Student: The target is glutaredoxin arsenate reductase: MSKTKVAFICVHNSCRSQIAEALGKHLAGDKFDFYSAGTEAIPQMNQDAVRLMKELYSIDMEQTQHSKLLKDIPPVDVVVTMGCNVNCPYLPCKHREDWGLEDPTGKSDEEFKNIIKKIEEQILHLK

The starting design is an antibody Fv, numbered sequentially along each chain: VH: EVQLVQSGAEVKKPGESLKISCKGSGYTFTDYWIGWVRQMPGKGLEWMGDIYPEDSNTYYSEKFKVQVTISADKSISTAYLQWSSLKASDTAMYYCARLGSNDQPVLQYWGQGTLVTVSS VL: DIVMTQTPLSLSVTPGQPASISCRSSQSLVVYGGINILHWYLQKPGQSPQLLIYEASNRFEGVPDRFSGSGSGTDFTLKISRVEAEDVGVYYCMQMLTTNGTFGQGTKVEIK

In silico complex, binder last:
Amino acid sequence: MSKTKVAFICVHNSCRSQIAEALGKHLAGDKFDFYSAGTEAIPQMNQDAVRLMKELYSIDMEQTQHSKLLKDIPPVDVVVTMGCNVNCPYLPCKHREDWGLEDPTGKSDEEFKNIIKKIEEQILHLK
Amino acid sequence: EVQLVQSGAEVKKPGESLKISCKGSGYTFTDYWIGWVRQMPGKGLEWMGDIYPEDSNTYYSEKFKVQVTISADKSISTAYLQWSSLKASDTAMYYCARLGSNDQPVLQYWGQGTLVTVSS
Amino acid sequence: DIVMTQTPLSLSVTPGQPASISCRSSQSLVVYGGINILHWYLQKPGQSPQLLIYEASNRFEGVPDRFSGSGSGTDFTLKISRVEAEDVGVYYCMQMLTTNGTFGQGTKVEIK
């Protein structure tokens, strides 16, 4: 049986969803296959996210990941939205949920790290 | 057979509150999203939002997010659409609909509609 | 908002003749697996809407095979190979790429 596939989705796939993909692979990659995507392509990931993931977890997201569109990932079992306001992406899947995370873009490193910790906690509770 | 049965027509005055219902049967109510669609007199269809009754996870379209409340009571297989203070512009037909299996974003089965009339 | 534009807005058809309705979105509706989150509904006079075609081209259960859907990305078409009296009503395309879903304006189909 193949592993459960999980997709993390935000608008640009540049920050929260990229962090979630990286942490998911790092912490639970033996149980799940993780993906991320957005509704709008962006050429570069959030640079504070890239920097802080290197500092906290020694993960270089720029070597392994990039911003993707919803069409660029395979069909998945679980779709997780990162705290969309009113334009959360829909995708056909077995289960859809939202983690209600604030957008850390432009915030202090302390606020940014708190969002990263919340993502880690949610990943560790994945069944 | 899947059925969605909505509460009866309502005649209200501006400023009054209202809660209309949509009862699902013929399927496992908590396994499917229920959405709401507005149709103003003589107009087209407008998506309002949906709810997953198992956990009450709710999404609203941008236009309706602050105007209505979507809720559900899974113990009686019923979803609700609610206004705290009606306006004349809320006069419309309101439909509930069940989304597809595997959380497909498609409106497969529809209720009969609830006509809400708000007279000034 | 993703704008859905239907053409024509009104259509009068001789019974037994074909009909074609176009739906265009302001942005691509394609997601993973090549799936287009574009659906077609029919609202017959005095009735609730009913699903005809889902994900651009799949007929819903009980829908006659004279109805077909095609297209991908931003341009979609609903075809009725031979219009019957029971096909009268307003046809809507709808996208649900996001929770801010939108319908087209509707195309009224009537018999000459």
């Amino acid at each position: 049986m193949s592993k459960t596939k999980v997709a993390f989705i935000c608008v640009h796939n540049s920050c929260r969803s990229q962090i979630a993909e990286a942490l998911g692979k790092h912490l639970a990659g033996d149980k799940f296959d993780f993906y991320s995507a957005g509704t709008e392509a962006i050429p570069q990931m959030n640079q504070d996210a890239v920097r802080l993931m290197k500092e906290l977890y020694s993960i270089d997201m720029e070597q392994t990941q990039h911003s993707k569109l919803l069409k660029d990932i395979p069909p998945v079992d679980v779709v997780v939205t990162m705290g969309c306001n009113v334009n959360c992406p829909y995708l056909p899947c077995k289960h859809r949920e939202d983690w209600g995370l604030e957008d850390p873009t432009g915030k202090s490193d302390e606020e940014f790290k708190n969002i990263i910790k919340k993502i880690e906690e949610q990943i560790l509770h994945l069944k | 057979e899947v059925q969605l049965v909505q509460s009866g027509a309502e005649v209200k005055k501006p400023g009054e509150s209202l809660k209309i219902s949509c009862k699902g049967s013929g399927y496992t109510f908590t396994d499917y999203w229920i959405g709401w669609v507005r149709q103003m007199p003589g107009k087209g269809l407008e998506w309002m939002g949906d709810i997953y009754p198992e956990d009450s996870n709710t999404y609203y379209s941008e236009k309706f997010k602050v105007q209505v409340t979507i809720s559900a009571d899974k113990s009686i297989s019923t979803a609700y659409l609610q206004w705290s203070s009606l306006k004349a512009s809320d006069t419309a037909m309101y439909y509930c609909a069940r989304l597809g299996s595997n959380d497909q974003p498609v409106l497969q089965y529809w209720g009969q509609g609830t006509l809400v009339t708000v007279s000034s | 908002d993703i704008v859905m534009t239907q053409t024509p807005l009104s259509l009068s058809v001789t019974p037994g003749q074909p009909a074609s309705i176009s739906c265009r979105s302001s942005q691509s509706l394609v997601v993973y697996g090549g799936i287009n989150i574009l659906h077609w509904y029919l609202q017959k006079p005095g009735q609730s809407p009913q699903l005809l075609i889902y994900e651009a081209s799949n007929r819903f259960e009980g829908v006659p095979d004279r109805f077909s859907g095609s297209g991908s990305g931003t341009d979609f078409t609903l075809k009725i190979s031979r219009v019957e009296a029971e096909d009268v009503g307003v046809y809507y395309c709808m996208q649900m790429l996001t929770t801010n879903g939108t319908f087209g304006q509707g195309t009224k189909v009537e018999i000459k």

How does it sit on the target?

Tutor: Every structure and outcome here is a computer prediction, unconfirmed by experiment. The antibody mostly grips loops. Light-chain Y32 lies against target I73 through V76, L91 and P92, while light-chain L97 through N100 follow target V86 through Y90. Heavy-chain N102 and D103 form backbone hydrogen bonds with target C93, and heavy-chain D50 reaches target Y90 and R96.

Student: Light-chain Y32→W/I35→Y: keep or toss, binding-wise?

Tutor: Toss; predicted binding worsens sharply. In the parent, our best design so far, light-chain Y32 hydrogen-bonds to the backbone of target L70 and P92, while I35 only grazes P92. The mutant cannot be placed reliably. Tryptophan is bulkier and lacks tyrosine's hydroxyl, but either mutation could be responsible.

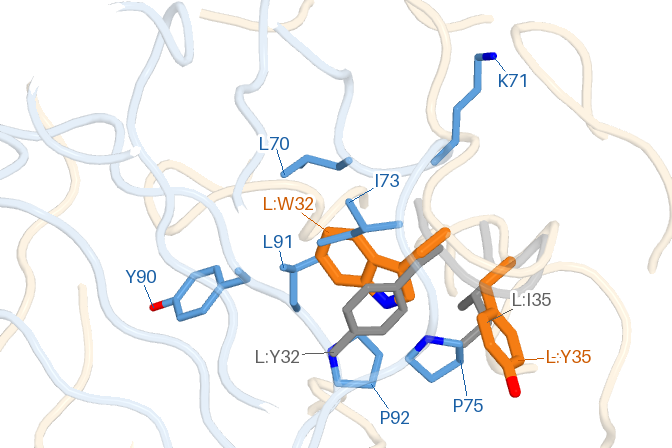
Light-chain Y32→W/I35→Y overlaid on the parent's pose, with old side chains gray, new ones orange, and target residues including L70, P75 and P92 blue. The close-ups each come from a single predicted structure, whose polar contacts are dashed; a bond that most other predictions lack is treated as absent in the text.

Student: Is heavy-chain N102→H/light-chain N100→P an upgrade?

Tutor: No, a large predicted downgrade. Heavy-chain N102 pairs with the backbone of target C93, and light-chain N100 hydrogen-bonds to target N87. With no trustworthy structure for the mutant, the fate of those bonds is unknown.

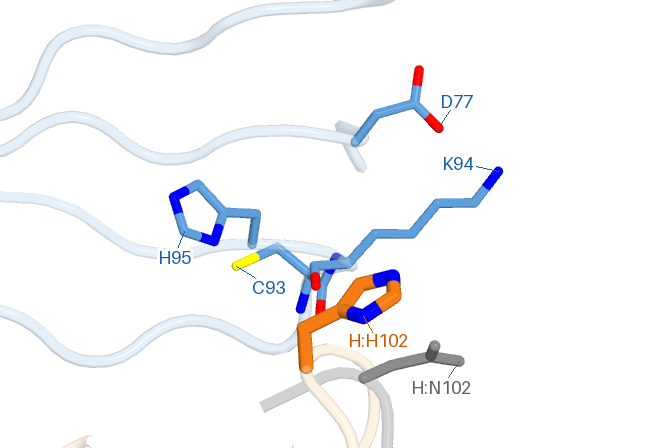
Heavy-chain N102→H on the parent's pose, near target C93, K94 and H95.

Student: Does heavy-chain N102→H/light-chain T98→I improve on the parent?

Tutor: No, it is modelled as a long step backward. Light-chain T98 rests against target N87 and C88 in the parent, but the mutant's placement is uncertain. The recurring histidine is a suspect, though neither pair isolates it.

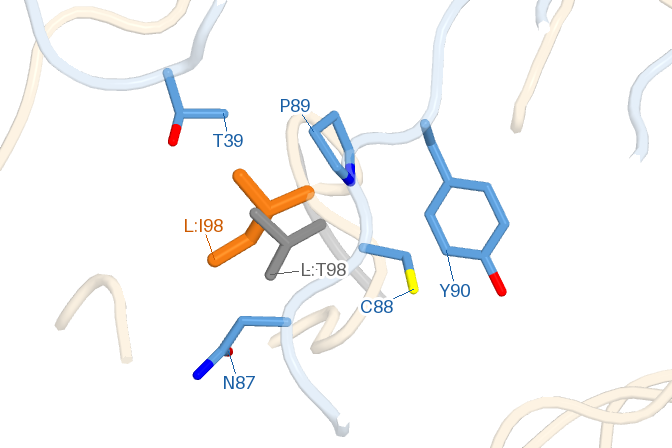
Light-chain T98→I on the parent's pose, near target N87, C88 and P89.

Student: Keep or toss heavy-chain D50→Y/light-chain N100→Y?

Tutor: Toss; computed binding is far worse. Heavy-chain D50 forms a salt bridge with target R96 and a hydrogen bond with Y90. Tyrosine removes that charge, and a second ring replaces the light-chain amide bonded to target N87. Either could hurt, and no dependable pose settles it.

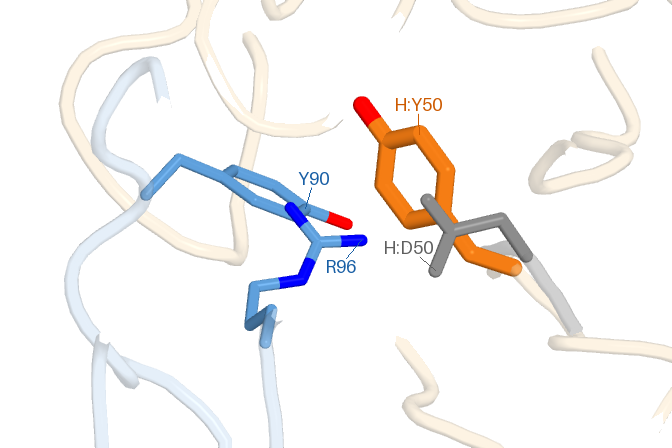
Heavy-chain D50→Y on the parent's pose, with target Y90 and R96.

Student: Is light-chain T98→L an upgrade?

Tutor: Yes, a predicted upgrade, and it becomes the parent. Leucine keeps threonine's contact with target N87 but gives up C88. Meanwhile, light-chain N100 gains packing and a backbone hydrogen bond to N87. The longer nonpolar side chain may help this CDR-L3 loop settle against the target.

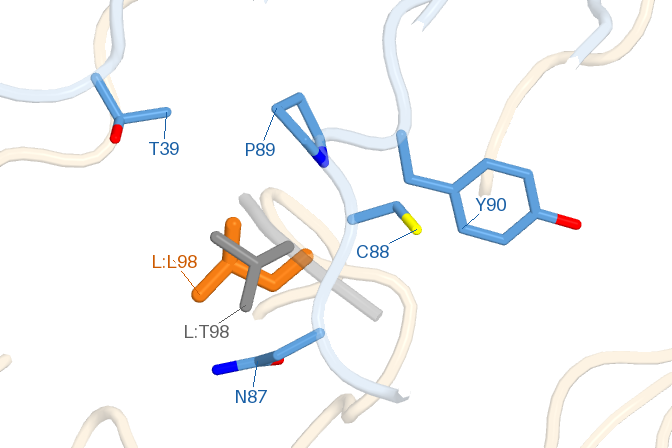
Light-chain T98→L beside target T39, N87, C88 and P89.

Student: Is light-chain V30→L/T99→G an improvement over this parent?

Tutor: No, predicted binding falls a long way. Light-chain V30 merely brushes target K71, whereas T99 hydrogen-bonds to the backbone of target V86 and C88 and touches Y90. Glycine removes the hydroxyl and loosens the loop, making it the likelier cause, though the mutant has no reliable pose.

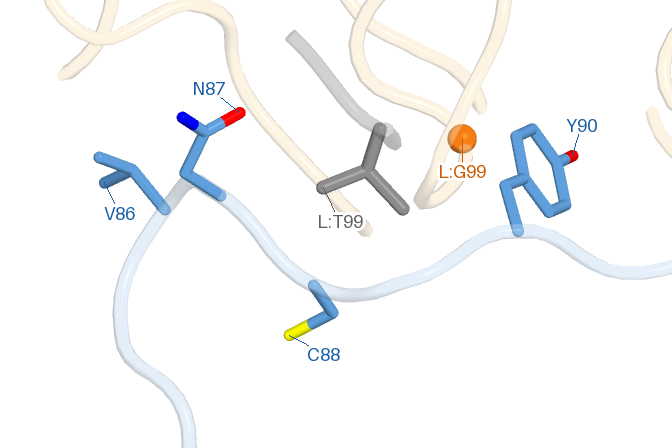
Light-chain T99→G on the parent's pose, near target V86, C88 and Y90.

Student: Heavy-chain N57→K/N102→H: keep or toss?

Tutor: Toss; binding is expected to be much worse. Heavy-chain N57 has no lasting target contact, while N102 bonds to target C93 and leans on K94. The mutant's contacts are unresolved, but suspicion again falls on histidine.

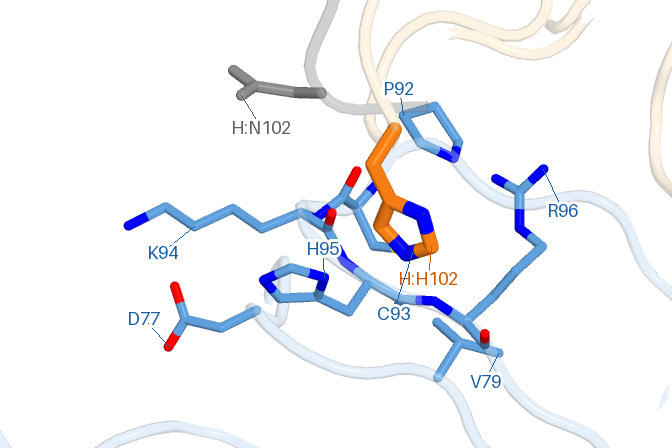
Heavy-chain N102→H on the parent's pose, near target P92 through R96.

Student: Is heavy-chain N102→H alone an upgrade?

Tutor: No, a steep predicted downgrade, so this mutation is enough to do harm. No convincing pose emerges. The parent's bond to target C93 uses backbone atoms that histidine also has, suggesting that the ring fits less well than asparagine's small amide.

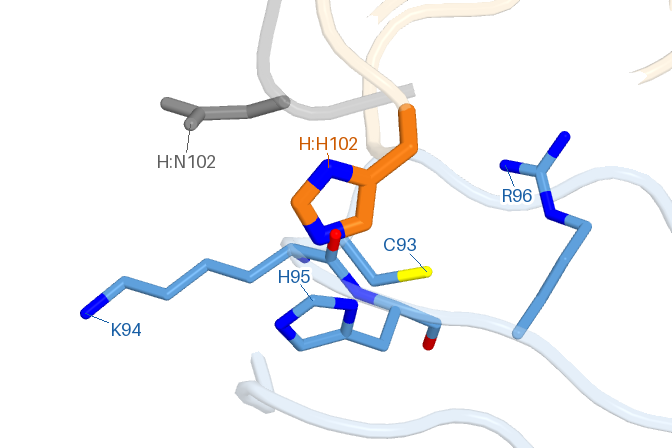
Heavy-chain N102→H on the parent's pose, beside target C93 through R96.

Student: Does light-chain I37→L/N100→P improve on the parent?

Tutor: Yes, a computed improvement, and both mutations carry forward. Light-chain L37 touches target P92 as isoleucine does. Light-chain P100 gives up the hydrogen bond to target N87 and only skims V86 and N87. Elsewhere, heavy-chain Y59 gains contact with target Y90, and heavy-chain N102 gains hydrogen bonds to target R96. Proline may stiffen its loop helpfully, but neither mutation earns the credit alone. Its earlier poor showing plausibly reflects the accompanying histidine.

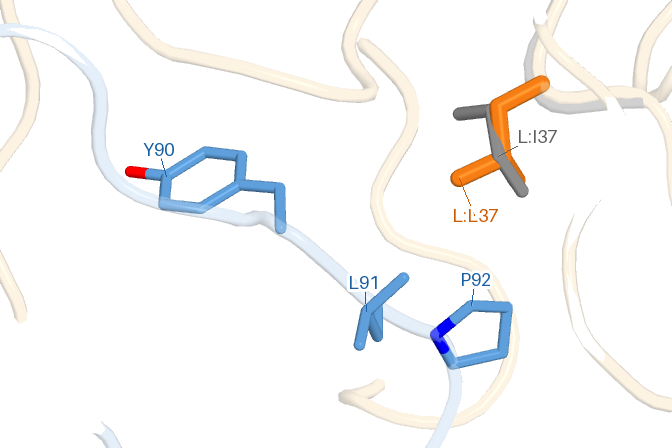
Light-chain I37→L beside target Y90, L91 and P92.

Student: Keep or toss heavy-chain N102→W/light-chain T99→N?

Tutor: Toss; modelled binding drops heavily. Heavy-chain W102 retains the backbone bond with target C93 but loses the bonds to K94 and R96. Light-chain N99 just rests against target V86, without threonine's hydrogen bonds along V86 through C88. Light-chain D1 also loses its bond to target N87. Both polar networks thin out, so both mutations may contribute.

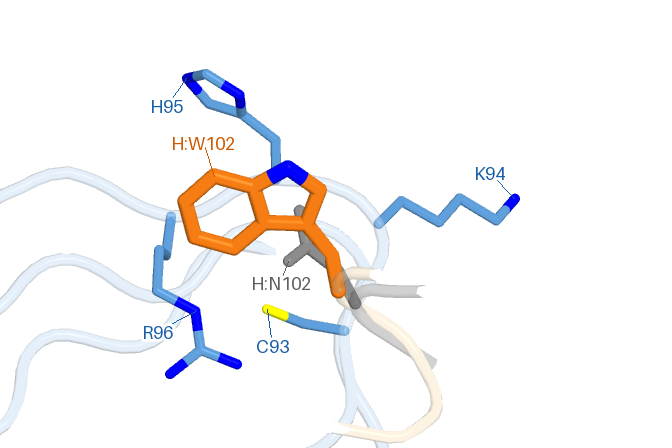
Heavy-chain N102→W beside target C93, K94 and R96.

Student: Is heavy-chain D103→W an upgrade?

Tutor: No, a major downgrade in the prediction. Tryptophan lies against target P92, C93 and K94, but the backbone bond to C93 disappears, as does the one from heavy-chain N102 to target R96. Target Y90 trades heavy-chain Y59 for W47. The large ring seems to shift the interface, and the added packing does not compensate.

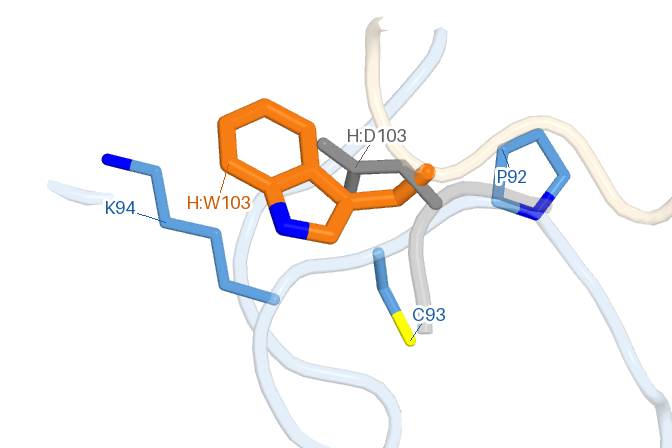
Heavy-chain D103→W beside target P92, C93 and K94.

Student: Is heavy-chain N102→H an improvement on the current parent?

Tutor: No, a predicted step backward, though milder than before. Histidine holds the backbone bond with target C93 but loses asparagine's bonds to K94 and R96. Heavy-chain D103 swaps its bond to target C93 for contact with R96. This supports the idea that a compact amide suits the spot.

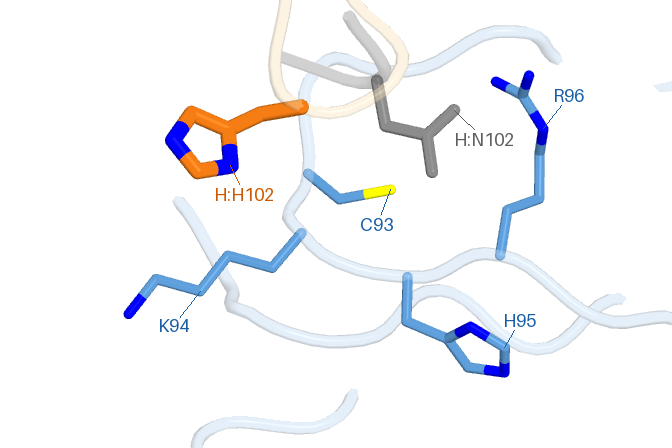
Heavy-chain N102→H with target C93, K94, H95 and R96.

Student: Light-chain Y32→F/T99→R: keep or toss?

Tutor: Toss; predicted binding is much weaker. Phenylalanine preserves the ring's packing and adds target V79, but has no hydroxyl to bond to P92. Arginine bonds to the backbone of target C88 and touches Y90, yet loses threonine's bonds to V86 and N87. The two costs cannot be separated.

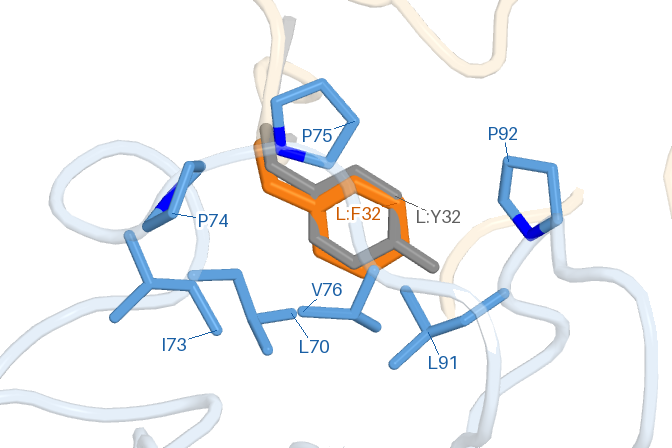
Light-chain Y32→F among target L70, I73 through V76, L91 and P92.

Student: Is heavy-chain N57→K/N102→H an upgrade on this parent?

Tutor: No, a severe computed downgrade. Lysine scarcely reaches target R96, while histidine again loses the hydrogen bonds to target K94 and R96. Heavy-chain Y59 and L99 lose contact with target C88 and Y90, respectively. A positive charge near arginine might add to the histidine's cost.

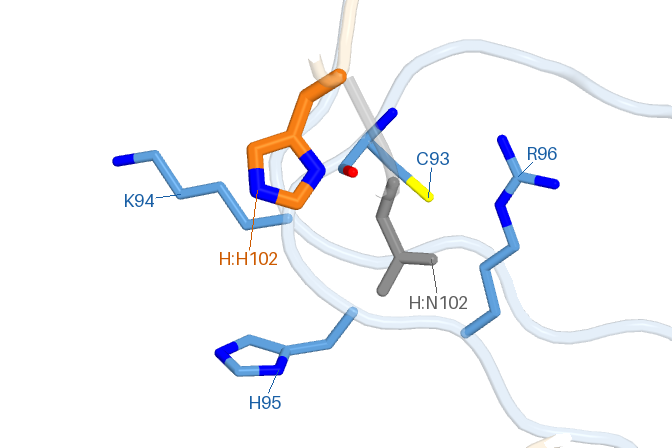
Heavy-chain N102→H next to target C93 through R96.

Student: Does heavy-chain Y52→D/light-chain V30→L improve on the parent?

Tutor: Yes, a predicted improvement, and both are kept. Heavy-chain position 52 has no stable target contact either way, and light-chain L30 meets target K71 as valine does. Light-chain T99 gains a backbone pairing with target N87, while heavy-chain N102 loses its side-chain bond to target R96 and heavy-chain D103 its bond to target C93. These mixed changes do not explain the gain.

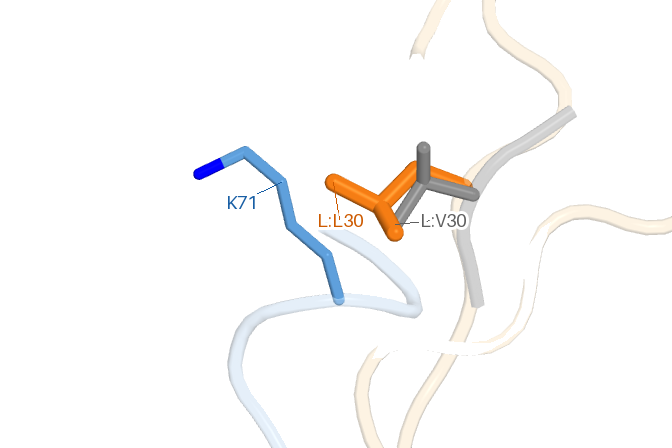
Light-chain V30→L beside target K71.

Student: Which design ranks highest overall?

Tutor: The one combining heavy-chain Y52→D with light-chain V30→L/I37→L/T98→L/N100→P. It has a confidently modelled interface and is predicted to bind far better than the start: VH: EVQLVQSGAEVKKPGESLKISCKGSGYTFTDYWIGWVRQMPGKGLEWMGDIDPEDSNTYYSEKFKVQVTISADKSISTAYLQWSSLKASDTAMYYCARLGSNDQPVLQYWGQGTLVTVSS VL: DIVMTQTPLSLSVTPGQPASISCRSSQSLLVYGGINLLHWYLQKPGQSPQLLIYEASNRFEGVPDRFSGSGSGTDFTLKISRVEAEDVGVYYCMQMLLTPGTFGQGTKVEIK

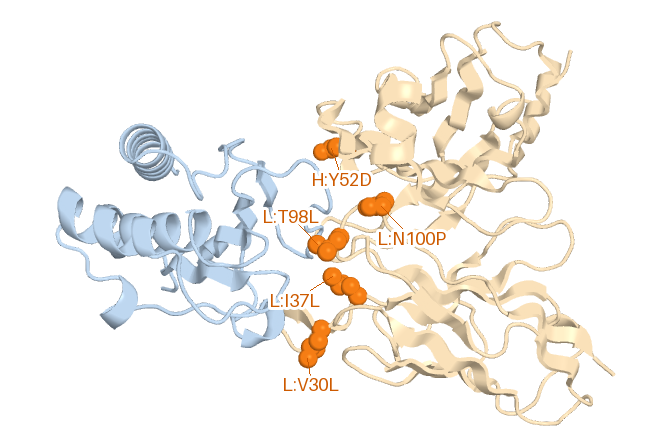
The whole final complex, with the target pale blue, the antibody pale orange, and side chains that differ from the start as orange spheres.

Student: What does this target want from a binder?

Tutor: The predictions favor hydrogen bonds to its exposed loop backbone, surrounded by nonpolar packing. That means a small amide at heavy-chain 102 for target C93 through R96, threonine at light-chain 99 for target N87 and C88, and tyrosine at light-chain 32, whose ring sits among prolines and aliphatic residues while its hydroxyl reaches target P92. The last two preferences rest on contacts and paired mutations only.

Target Y90 is surrounded by heavy-chain D50, Y59, L99 and P105 and light-chain M96, with light-chain L97 pairing to its backbone. Leucine is favored at light-chain 98, where it ends up against target T39, N87 and P89. Light-chain L37 with P100, and light-chain L30 with heavy-chain D52, are favored as pairs.

The predictions argue most directly against histidine at heavy-chain 102 and tryptophan at 103, and more broadly against trading these small, hydrogen-bonding residues for bulk.